Biochemist: Which surface does this nanobody cover on its target, the bacterial methylated-DNA--protein-cysteine methyltransferase?

Target: MFVVDSLIGPLGVSVVEDTVVGVRFGVRPGPAGTHPAAQELAAYFAGELTEFAVPVEMPGGSEFERAVWAEIAKIPYGEMITYGAIATALGDPGAARAVGTACNHNPVPVIVPCHRVVGAGGKMVGFGGGLDRKRKLLELEARVALTRSWG

Starting nanobody: QVQLVESGGGLVQAGGSLRLSCAASESLNSKQVMGWFRQAPGPEREFVATITNLSGDTYYRNSVKGRFTISRDNAKNTVYLQMNNMKPEDTAVYYCAALSYGPDGPLRPNMYWGQGTQVTVSS

A model of the two together, with the target as the first chain:
């Protein structure tokens, strides 16, 4: 595990055979990594990267959780989708609460963008790293999206 | 459609101060971001400061931290940029900008930009 400093605090990044398998919030200070994910995360937090290219593998999770994480991965930078819309896309429109639980169990947050999933009307209702971190991620992406709309 | 009108630009000596105002034509929703951006002579465009509607959190370009302060007056639908201890490198056209999320699903942002106001800092 290596550490990336960020506006949401230190992040611990776990790698297996060059593939990112985990991101943890609020870790102790530690060594910087040389893995490409360290550079991509630094660029993301600097507002310079909108799409991660590093390989990711999501260890564990139920079939439902993996399906939710796959839907999360499709959400474009600076956009959001509701828990209910994901539930509907998976063929179970009554499952919004279960989608929220799956989002909180995302082993690779930030890179797999569960912060882009919100409640009805854009409400922030949960996040595995706490709502302060979720707000900061969404506000970063909104700020960058605003900058990129410049014409 | 939101319209943004900047005012307060002009000529100032190095070390001086200016205050920019940006009046919005409509009330801003809780999901909106407002900000100031600038374009100096040449190709460089850069953010200066942003303020969020939900939390009121502010973000600044490093070169302006401690010198510039963004604020908003929700009753007047106005955002301000107080620029102190100004330097020649701050010379630019300053643009007010806003982001709001539309009702389309998925939730997609709409962006609005003002016409710009010239700020010139003489040495």
């Amino acid at each position: 595990m290596f550490v990336v400093d960020s506006l949401i605090g230190p992040l611990g990044v776990s790698v297996v055979e060059d593939t990112v398998v985990g991101v943890r919030f609020g870790v102790r200070p530690g060594p910087a990594g040389t893995h490409p994910a360290a550079q991509e995360l630094a660029a993301y937090f600097a507002g310079e990267l909108t799409e991660f290219a590093v390989p990711v593998e999501m260890p564990g999770g139920s079939e439902f959780e993996r399906a939710v994480w796959a839907e999360i991965a499709k959400i474009p930078y600076g956009e959001m989708i509701t828990y209910g819309a994901i539930a509907t896309a998976l063929g179970d429109p009554g499952a919004a609460r279960a989608v929220g639980t799956a989002c909180n169990h995302n082993p690779v947050p930030v890179i797999v963008p569960c912060h882009r999933v919100v409640g009805a009307g854009g409400k922030m209702v949960g996040f595995g790293g706490g709502l302060d971190r979720k707000r900061k991620l969404l506000e970063l992406e909104a700020r960058v999206a605003l900058t990129r709309s410049w014409g | 459609q939101v319209q943004l009108v900047e005012s307060g630009g002009g000529l100032v000596q190095a070390g001086g101060s200016l205050r920019l105002s940006c009046a919005a034509s409509e009330s801003l929703n809780s999901k909106q971001v407002m900000g100031w951006f600038r374009q100096a002579p040449g190709p460089e465009r850069e953010f200066v400061a942003t303020i969020t509607n939900l939390s009121g959190d502010t973000y600044y370009r490093n070169s302006v931290k401690g010198r510039f302060t963004i604020s908003r007056d929700n009753a007047k639908n106005t955002v301000y940029l107080q620029m102190n201890n100004m330097k020649p490198e701050d010379t630019a056209v300053y643009y007010c900008a806003a982001l709001s999320y539309g009702p389309d699903g998925p939730l997609r942002p709409n962006m609005y930009w003002g016409q710009g106001t010239q700020v010139t800092v003489s040495s």

Structural biologist: It covers a helical stretch from the target's Arg135 to Ser149, the adjoining Trp150, and a loop around Met80. Numbering runs sequentially along each chain, with no antibody scheme. Replaced residues are always the nanobody's, and their partners the target's. All structures and binding effects here are computed, so they are plausible guesses rather than measurements.

Biochemist: Take p.Leu54Gln in CDR2 with p.Tyr101Phe and p.Pro109Glu in CDR3. Leu54 grazes Met124, Tyr101 rests on Met80 and hydrogen-bonds to the Gly78 backbone, and Pro109 brushes Gly78 and Glu79. Is this mutant predicted to bind more strongly?

Structural biologist: No, more weakly. Gln54 meets Arg135, Glu109 finds no stable partner, and Phe101 keeps Met80 but lacks the hydroxyl for Gly78. The nanobody's Leu107 also loses its backbone bond to Met80. The blame can't be apportioned.

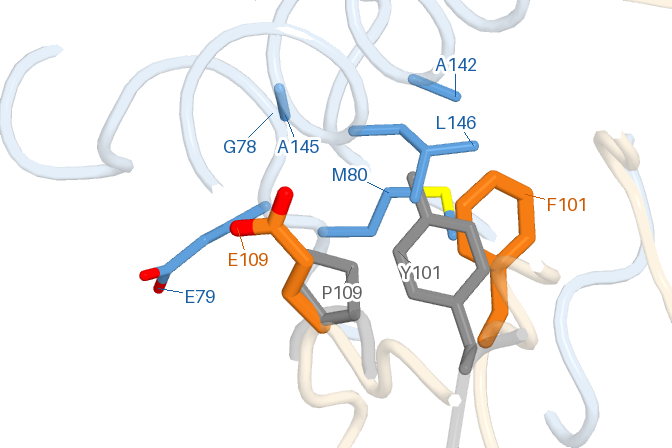
Sites of p.Tyr101Phe and p.Pro109Glu near the target's Gly78, Glu79 and Met80, with old side chains gray, new ones orange and target residues blue. The close-ups each come from a single predicted structure, whose polar contacts are dashed; a bond that most other predictions lack is treated as absent in the text.

Biochemist: Thr52 in CDR2 hydrogen-bonds to Glu139. Is predicted binding lost with p.Thr52Ile?

Structural biologist: Yes, it declines. Isoleucine lies against Glu139 and Arg143, but probably can't make up for the missing hydrogen bond.

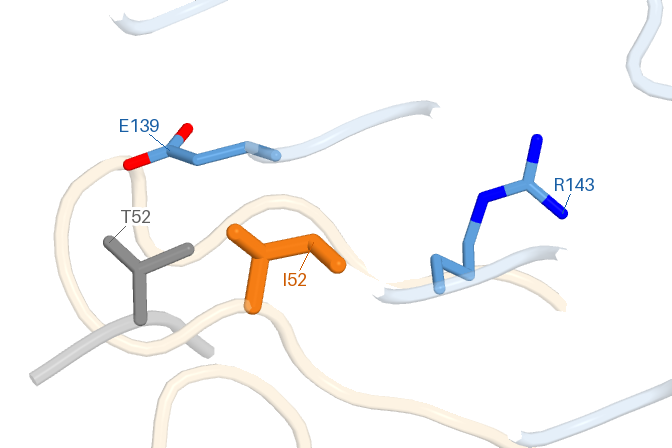
The p.Thr52Ile site with the target's Glu139 and Arg143.

Biochemist: Pro106 in CDR3 only skims Glu79 and Met80. How does p.Pro106His change modelled binding?

Structural biologist: It boosts it, making this the current lead. Histidine hydrogen-bonds to Glu79, which proline cannot do. The nanobody's Gly105 also gains a backbone bond to Thr82, and its Phe47 reaches Thr147, so the benefit may be spread out.

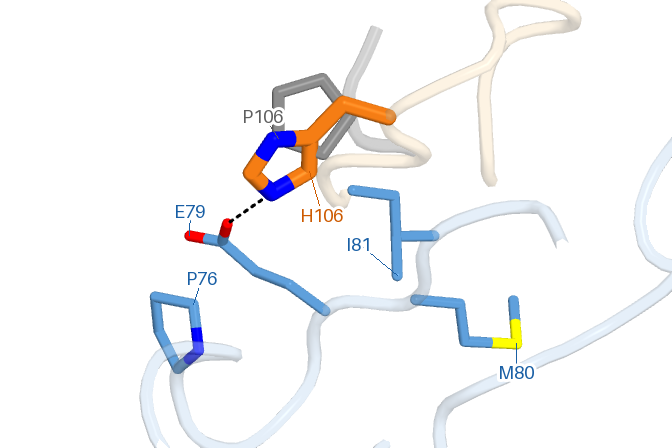
The p.Pro106His site with the target's Glu79 and Met80.

Biochemist: Leu54 now leans on Arg135. Does predicted binding get worse or better with p.Leu54Ile?

Structural biologist: Most likely neither, so the lead stands. Isoleucine makes the same contact, suggesting that branching matters little here.

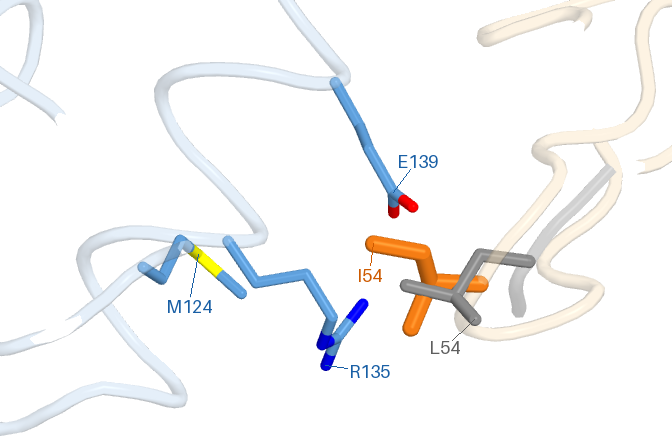
The p.Leu54Ile site with the target's Met124, Arg135 and Glu139.

Biochemist: Tyr101 engages Gly78 and Met80. Should we expect stronger binding from p.Tyr101Thr?

Structural biologist: No, far weaker, and the complex can't be modelled reliably. Threonine is presumably too short to both cover Met80 and deliver its hydroxyl to Gly78.

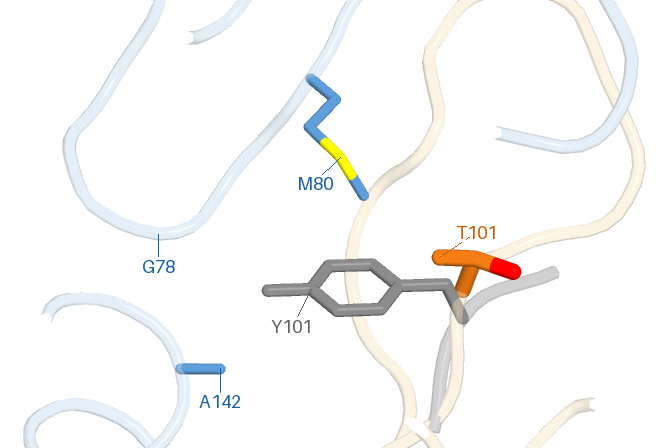
The p.Tyr101Thr site with the target's Gly78 and Met80.

Biochemist: Ser55 in CDR2 hydrogen-bonds to Glu139. Does p.Ser55Thr cost predicted binding?

Structural biologist: Yes, it falls. Threonine settles against Arg135 and the Glu139 bond goes. In this setting, the extra methyl may turn the hydroxyl away.

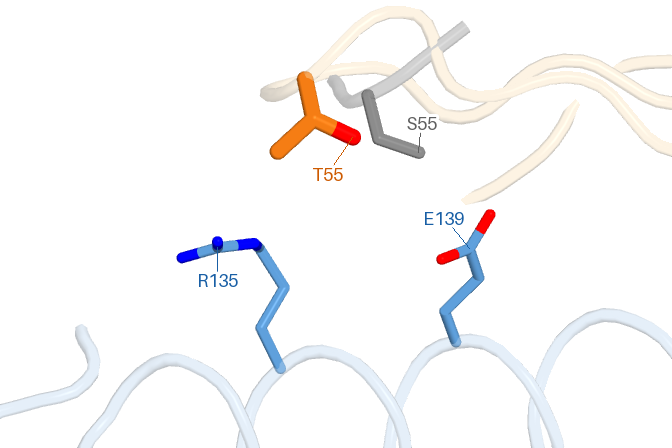
The p.Ser55Thr site with the target's Arg135 and Glu139.

Biochemist: Gly105 in CDR3 pairs with Thr82, backbone to backbone. What is p.Gly105Ser predicted to do?

Structural biologist: Strengthen binding, and it joins His106 in the current lead. Serine keeps the bond and adds side-chain contact with Thr82, perhaps also steadying the loop.

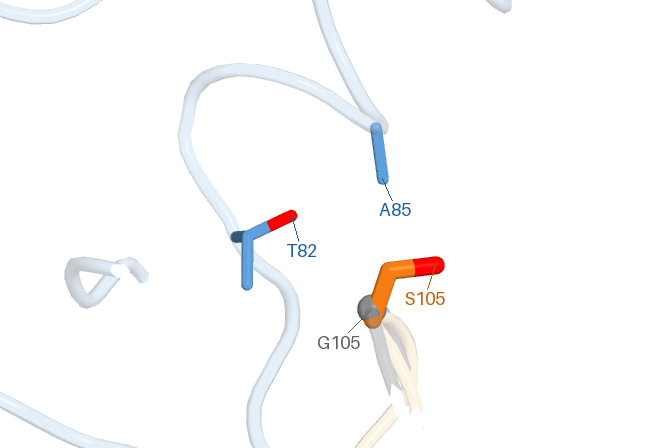
The p.Gly105Ser site with the target's Thr82 and Ala85.

Biochemist: Consider p.Thr52Asp, p.Leu54Ile and p.Leu107Lys. Thr52 touches Glu139, Leu54 touches Arg135 and bonds to Glu139 through its backbone, and CDR3's Leu107 holds Met80 by packing and a backbone bond. Worse or better in the prediction?

Structural biologist: Much worse. Asp52 forms a salt bridge with Arg143 but brings negative charge close to Glu139. Lys107 keeps only the backbone bond, and Ser105 stops packing against Thr82. Ile54 was neutral alone, so suspicion falls on the new charges.

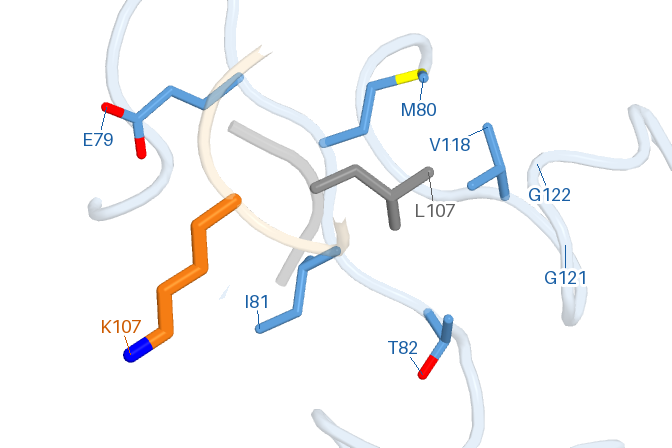
The p.Leu107Lys site with the target's Met80, Ile81 and Val118.

Biochemist: With Leu107 seated on Met80, is p.Leu107Val predicted to bind more strongly?

Structural biologist: No, far more weakly. Valine retains both the packing and the backbone bond, so the contacts don't explain it. Leucine's length or shape may matter.

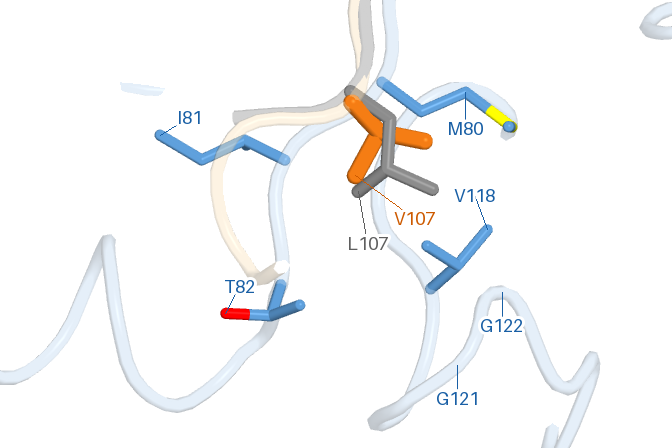
The p.Leu107Val site with the target's Met80, Ile81 and Val118.

Biochemist: Thr52 touches Glu139, CDR2's Tyr59 lies on Arg143, and Tyr101 spans Gly78 and Met80. Is modelled binding lost with p.Thr52Asn, p.Tyr59Gln and p.Tyr101Ile?

Structural biologist: Yes, it drops steeply, leaving no trustworthy pose. That echoes the earlier loss of the ring at 101, though any of the three could contribute.

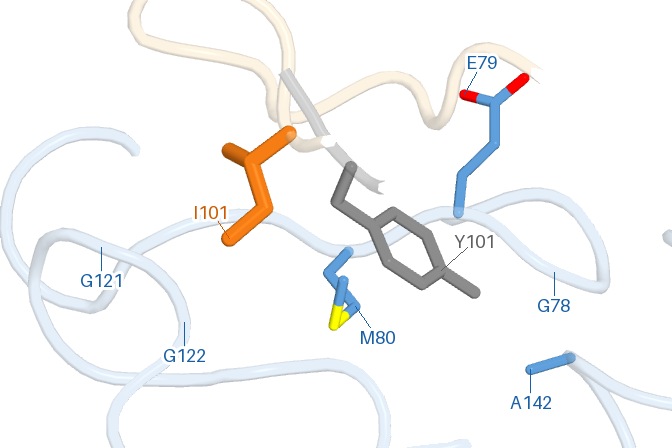
The p.Tyr101Ile site with the target's Gly78, Glu79 and Met80.

Biochemist: Gly35 in CDR1 grazes Leu146, Tyr59 contacts Arg143, and Pro109 skims Gly78 and Glu79. How do p.Gly35Ser, p.Tyr59Asn and p.Pro109Val change predicted binding?

Structural biologist: They erode it severely, and the nanobody's placement becomes uncertain. Glycine and proline may shape the binder despite touching little, or the ring at 59 may be missed.

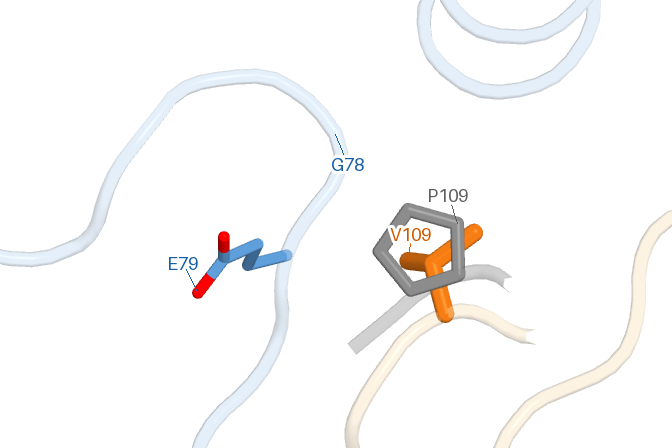
The p.Pro109Val site with the target's Gly78 and Glu79.

Biochemist: Now p.Tyr59Ile, p.Tyr101Gln and p.Ser105Pro, where the old residues meet Arg143, Gly78 with Met80, and Thr82, respectively. Is the forecast worse or better?

Structural biologist: Far worse. Ile59 still touches Arg143, but Gln101 loses the Gly78 bond and Pro105 keeps only its backbone bond. The nanobody's Phe47 leaves Thr147, and its Ser55 loses a backbone bond to Glu139. No single cause is isolated.

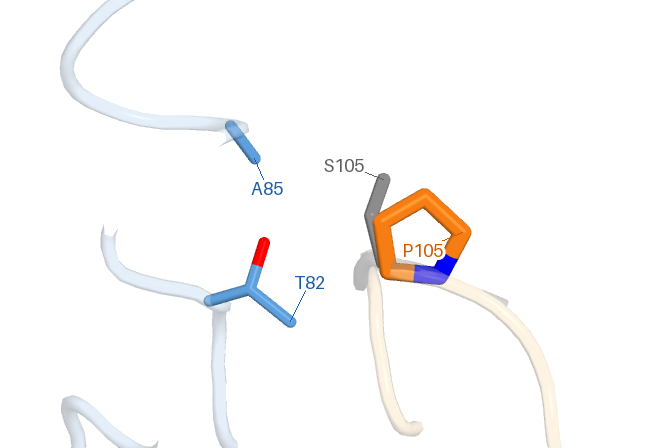
The p.Ser105Pro site with the target's Thr82 and Ala85.

Biochemist: Tyr59 rests against Arg143. Is p.Tyr59Phe expected to bind more strongly?

Structural biologist: No, it appears comparable, and the lead is unchanged. Phenylalanine preserves the contact, so the hydroxyl seems dispensable.

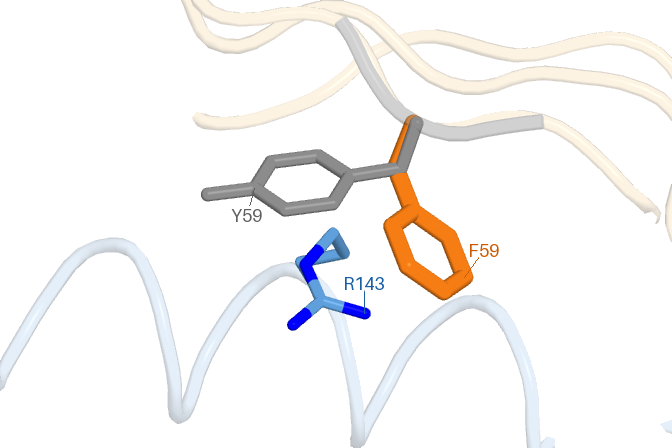
The p.Tyr59Phe site with the target's Arg143.

Biochemist: Gln32 in CDR1 touches Ala142; Leu99 in CDR3 covers Ala142, Ala145 and Leu146; Leu107 holds Met80. Does predicted binding suffer with p.Gln32Phe, p.Leu99Ile and p.Leu107Asn?

Structural biologist: Yes, greatly. Phe32 adds Met80, Leu138 and Glu139, and Asn107 keeps Met80, but Ile99 loses Ala145, and packing loosens at Glu79, Thr82 and Thr147. Removing Leu107 might suffice, judging by valine, but that isn't tested separately for asparagine.

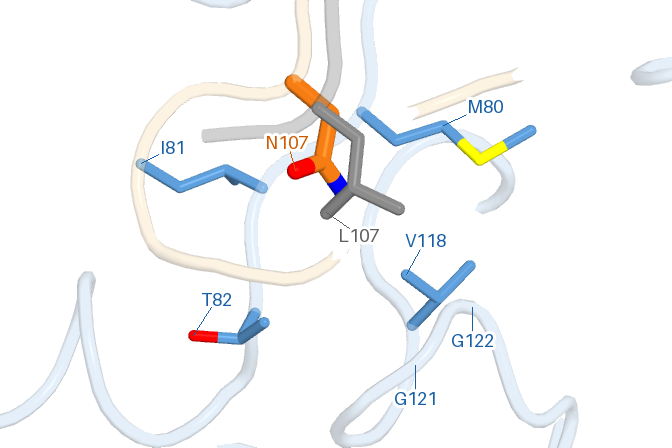
The p.Leu107Asn site with the target's Met80, Ile81 and Val118.

Biochemist: Val33 in CDR1 nestles against Ala142, Arg143 and Leu146. How does p.Val33Thr affect computed binding?

Structural biologist: It weakens it. Threonine retains only Leu146. The shapes are similar, so a hydroxyl probably suits this largely nonpolar patch poorly.

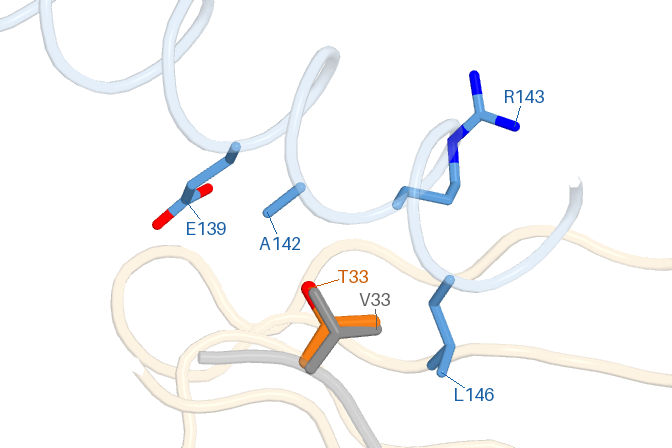
The p.Val33Thr site with the target's Ala142, Arg143 and Leu146.

Biochemist: Take p.Ser55Thr, p.Asp57Ile and p.Asp104Gly. Ser55 bonds to Glu139 through side chain and backbone, CDR2's Asp57 sits near that same acid, and CDR3's Asp104 has no lasting partner. Does predicted binding get worse or better?

Structural biologist: Better, most likely, and all three enter the current lead. Thr55 keeps both bonds and packs against Arg135 and Lys136, while Ile57 brushes Lys136 and Gly104 brushes Thr82. The nanobody's Asn53 gains a backbone bond to Glu139, though Ser105 loses its Thr82 packing. Relieving repulsion near Glu139 may help, but credit can't be assigned. Thr55 hurt in an earlier lead, so context seems to matter.

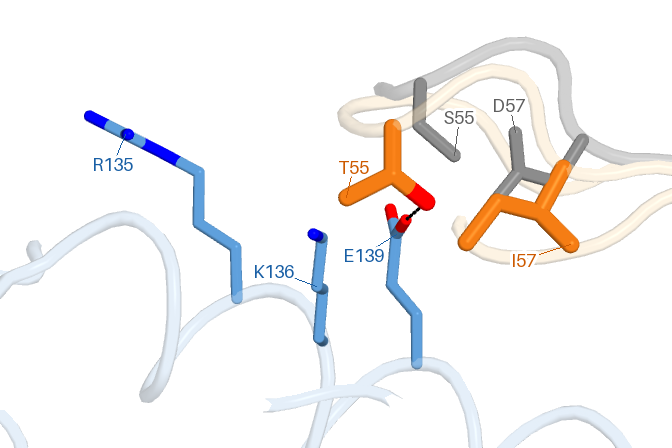
Sites of p.Ser55Thr and p.Asp57Ile with the target's Arg135, Lys136 and Glu139.

Biochemist: Leu54 now packs against Arg135 and Glu139, retaining its backbone bond. Is p.Leu54Met predicted to bind more strongly?

Structural biologist: No, about equally, so leucine stays. Methionine keeps those contacts and reaches Met124, apparently to no advantage.

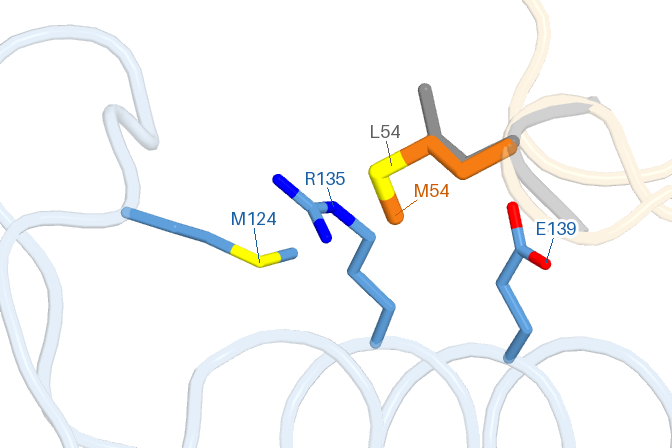
The p.Leu54Met site with the target's Met124, Arg135 and Glu139.

Biochemist: Which design is best overall?

Structural biologist: The one carrying p.Ser55Thr, p.Asp57Ile, p.Asp104Gly, p.Gly105Ser and p.Pro106His. It is predicted to bind far better than the start, with a confidently modelled interface.

Its sequence: QVQLVESGGGLVQAGGSLRLSCAASESLNSKQVMGWFRQAPGPEREFVATITNLTGITYYRNSVKGRFTISRDNAKNTVYLQMNNMKPEDTAVYYCAALSYGPGSHLRPNMYWGQGTQVTVSS

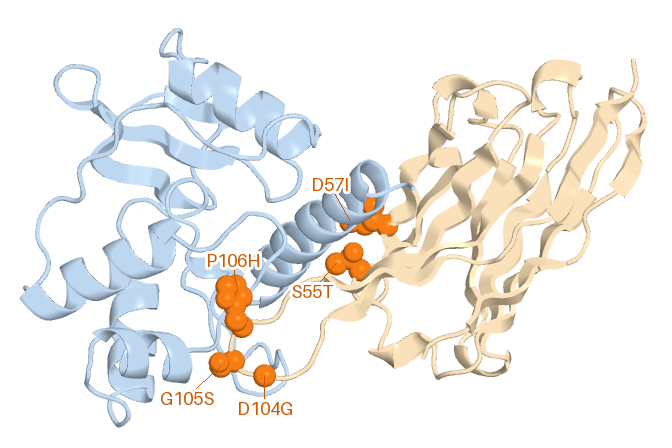
The whole final complex, with the target pale blue, the nanobody pale orange and side chains that differ from the start as orange spheres.

Biochemist: What does this target want from a binder?

Structural biologist: Along the target's loop, the predictions favor tyrosine at binder position 101 for Gly78 and Met80, leucine at 107 for Met80, histidine at 106 for Glu79, and serine at 105 beside Thr82. Binder Arg108 adds a salt bridge to Glu79.

On the helix, they favor nonpolar Val33 and Leu99 over the target's Ala142 and Leu146, and hydroxyls at 52 and 55, plus CDR2 backbone bonds, for Glu139. Position 59 accepts tyrosine or phenylalanine against Arg143, and 54 accepts leucine, isoleucine or methionine. Framework aromatics Phe37, Phe47, Tyr95 and Trp113, never varied here, cover the target's Leu146, Thr147 and Trp150.

They argue against shortening Tyr101 or Leu107, making Val33 polar, removing the hydroxyl at 52 and, more tentatively, placing acidic side chains beside the target's Glu139.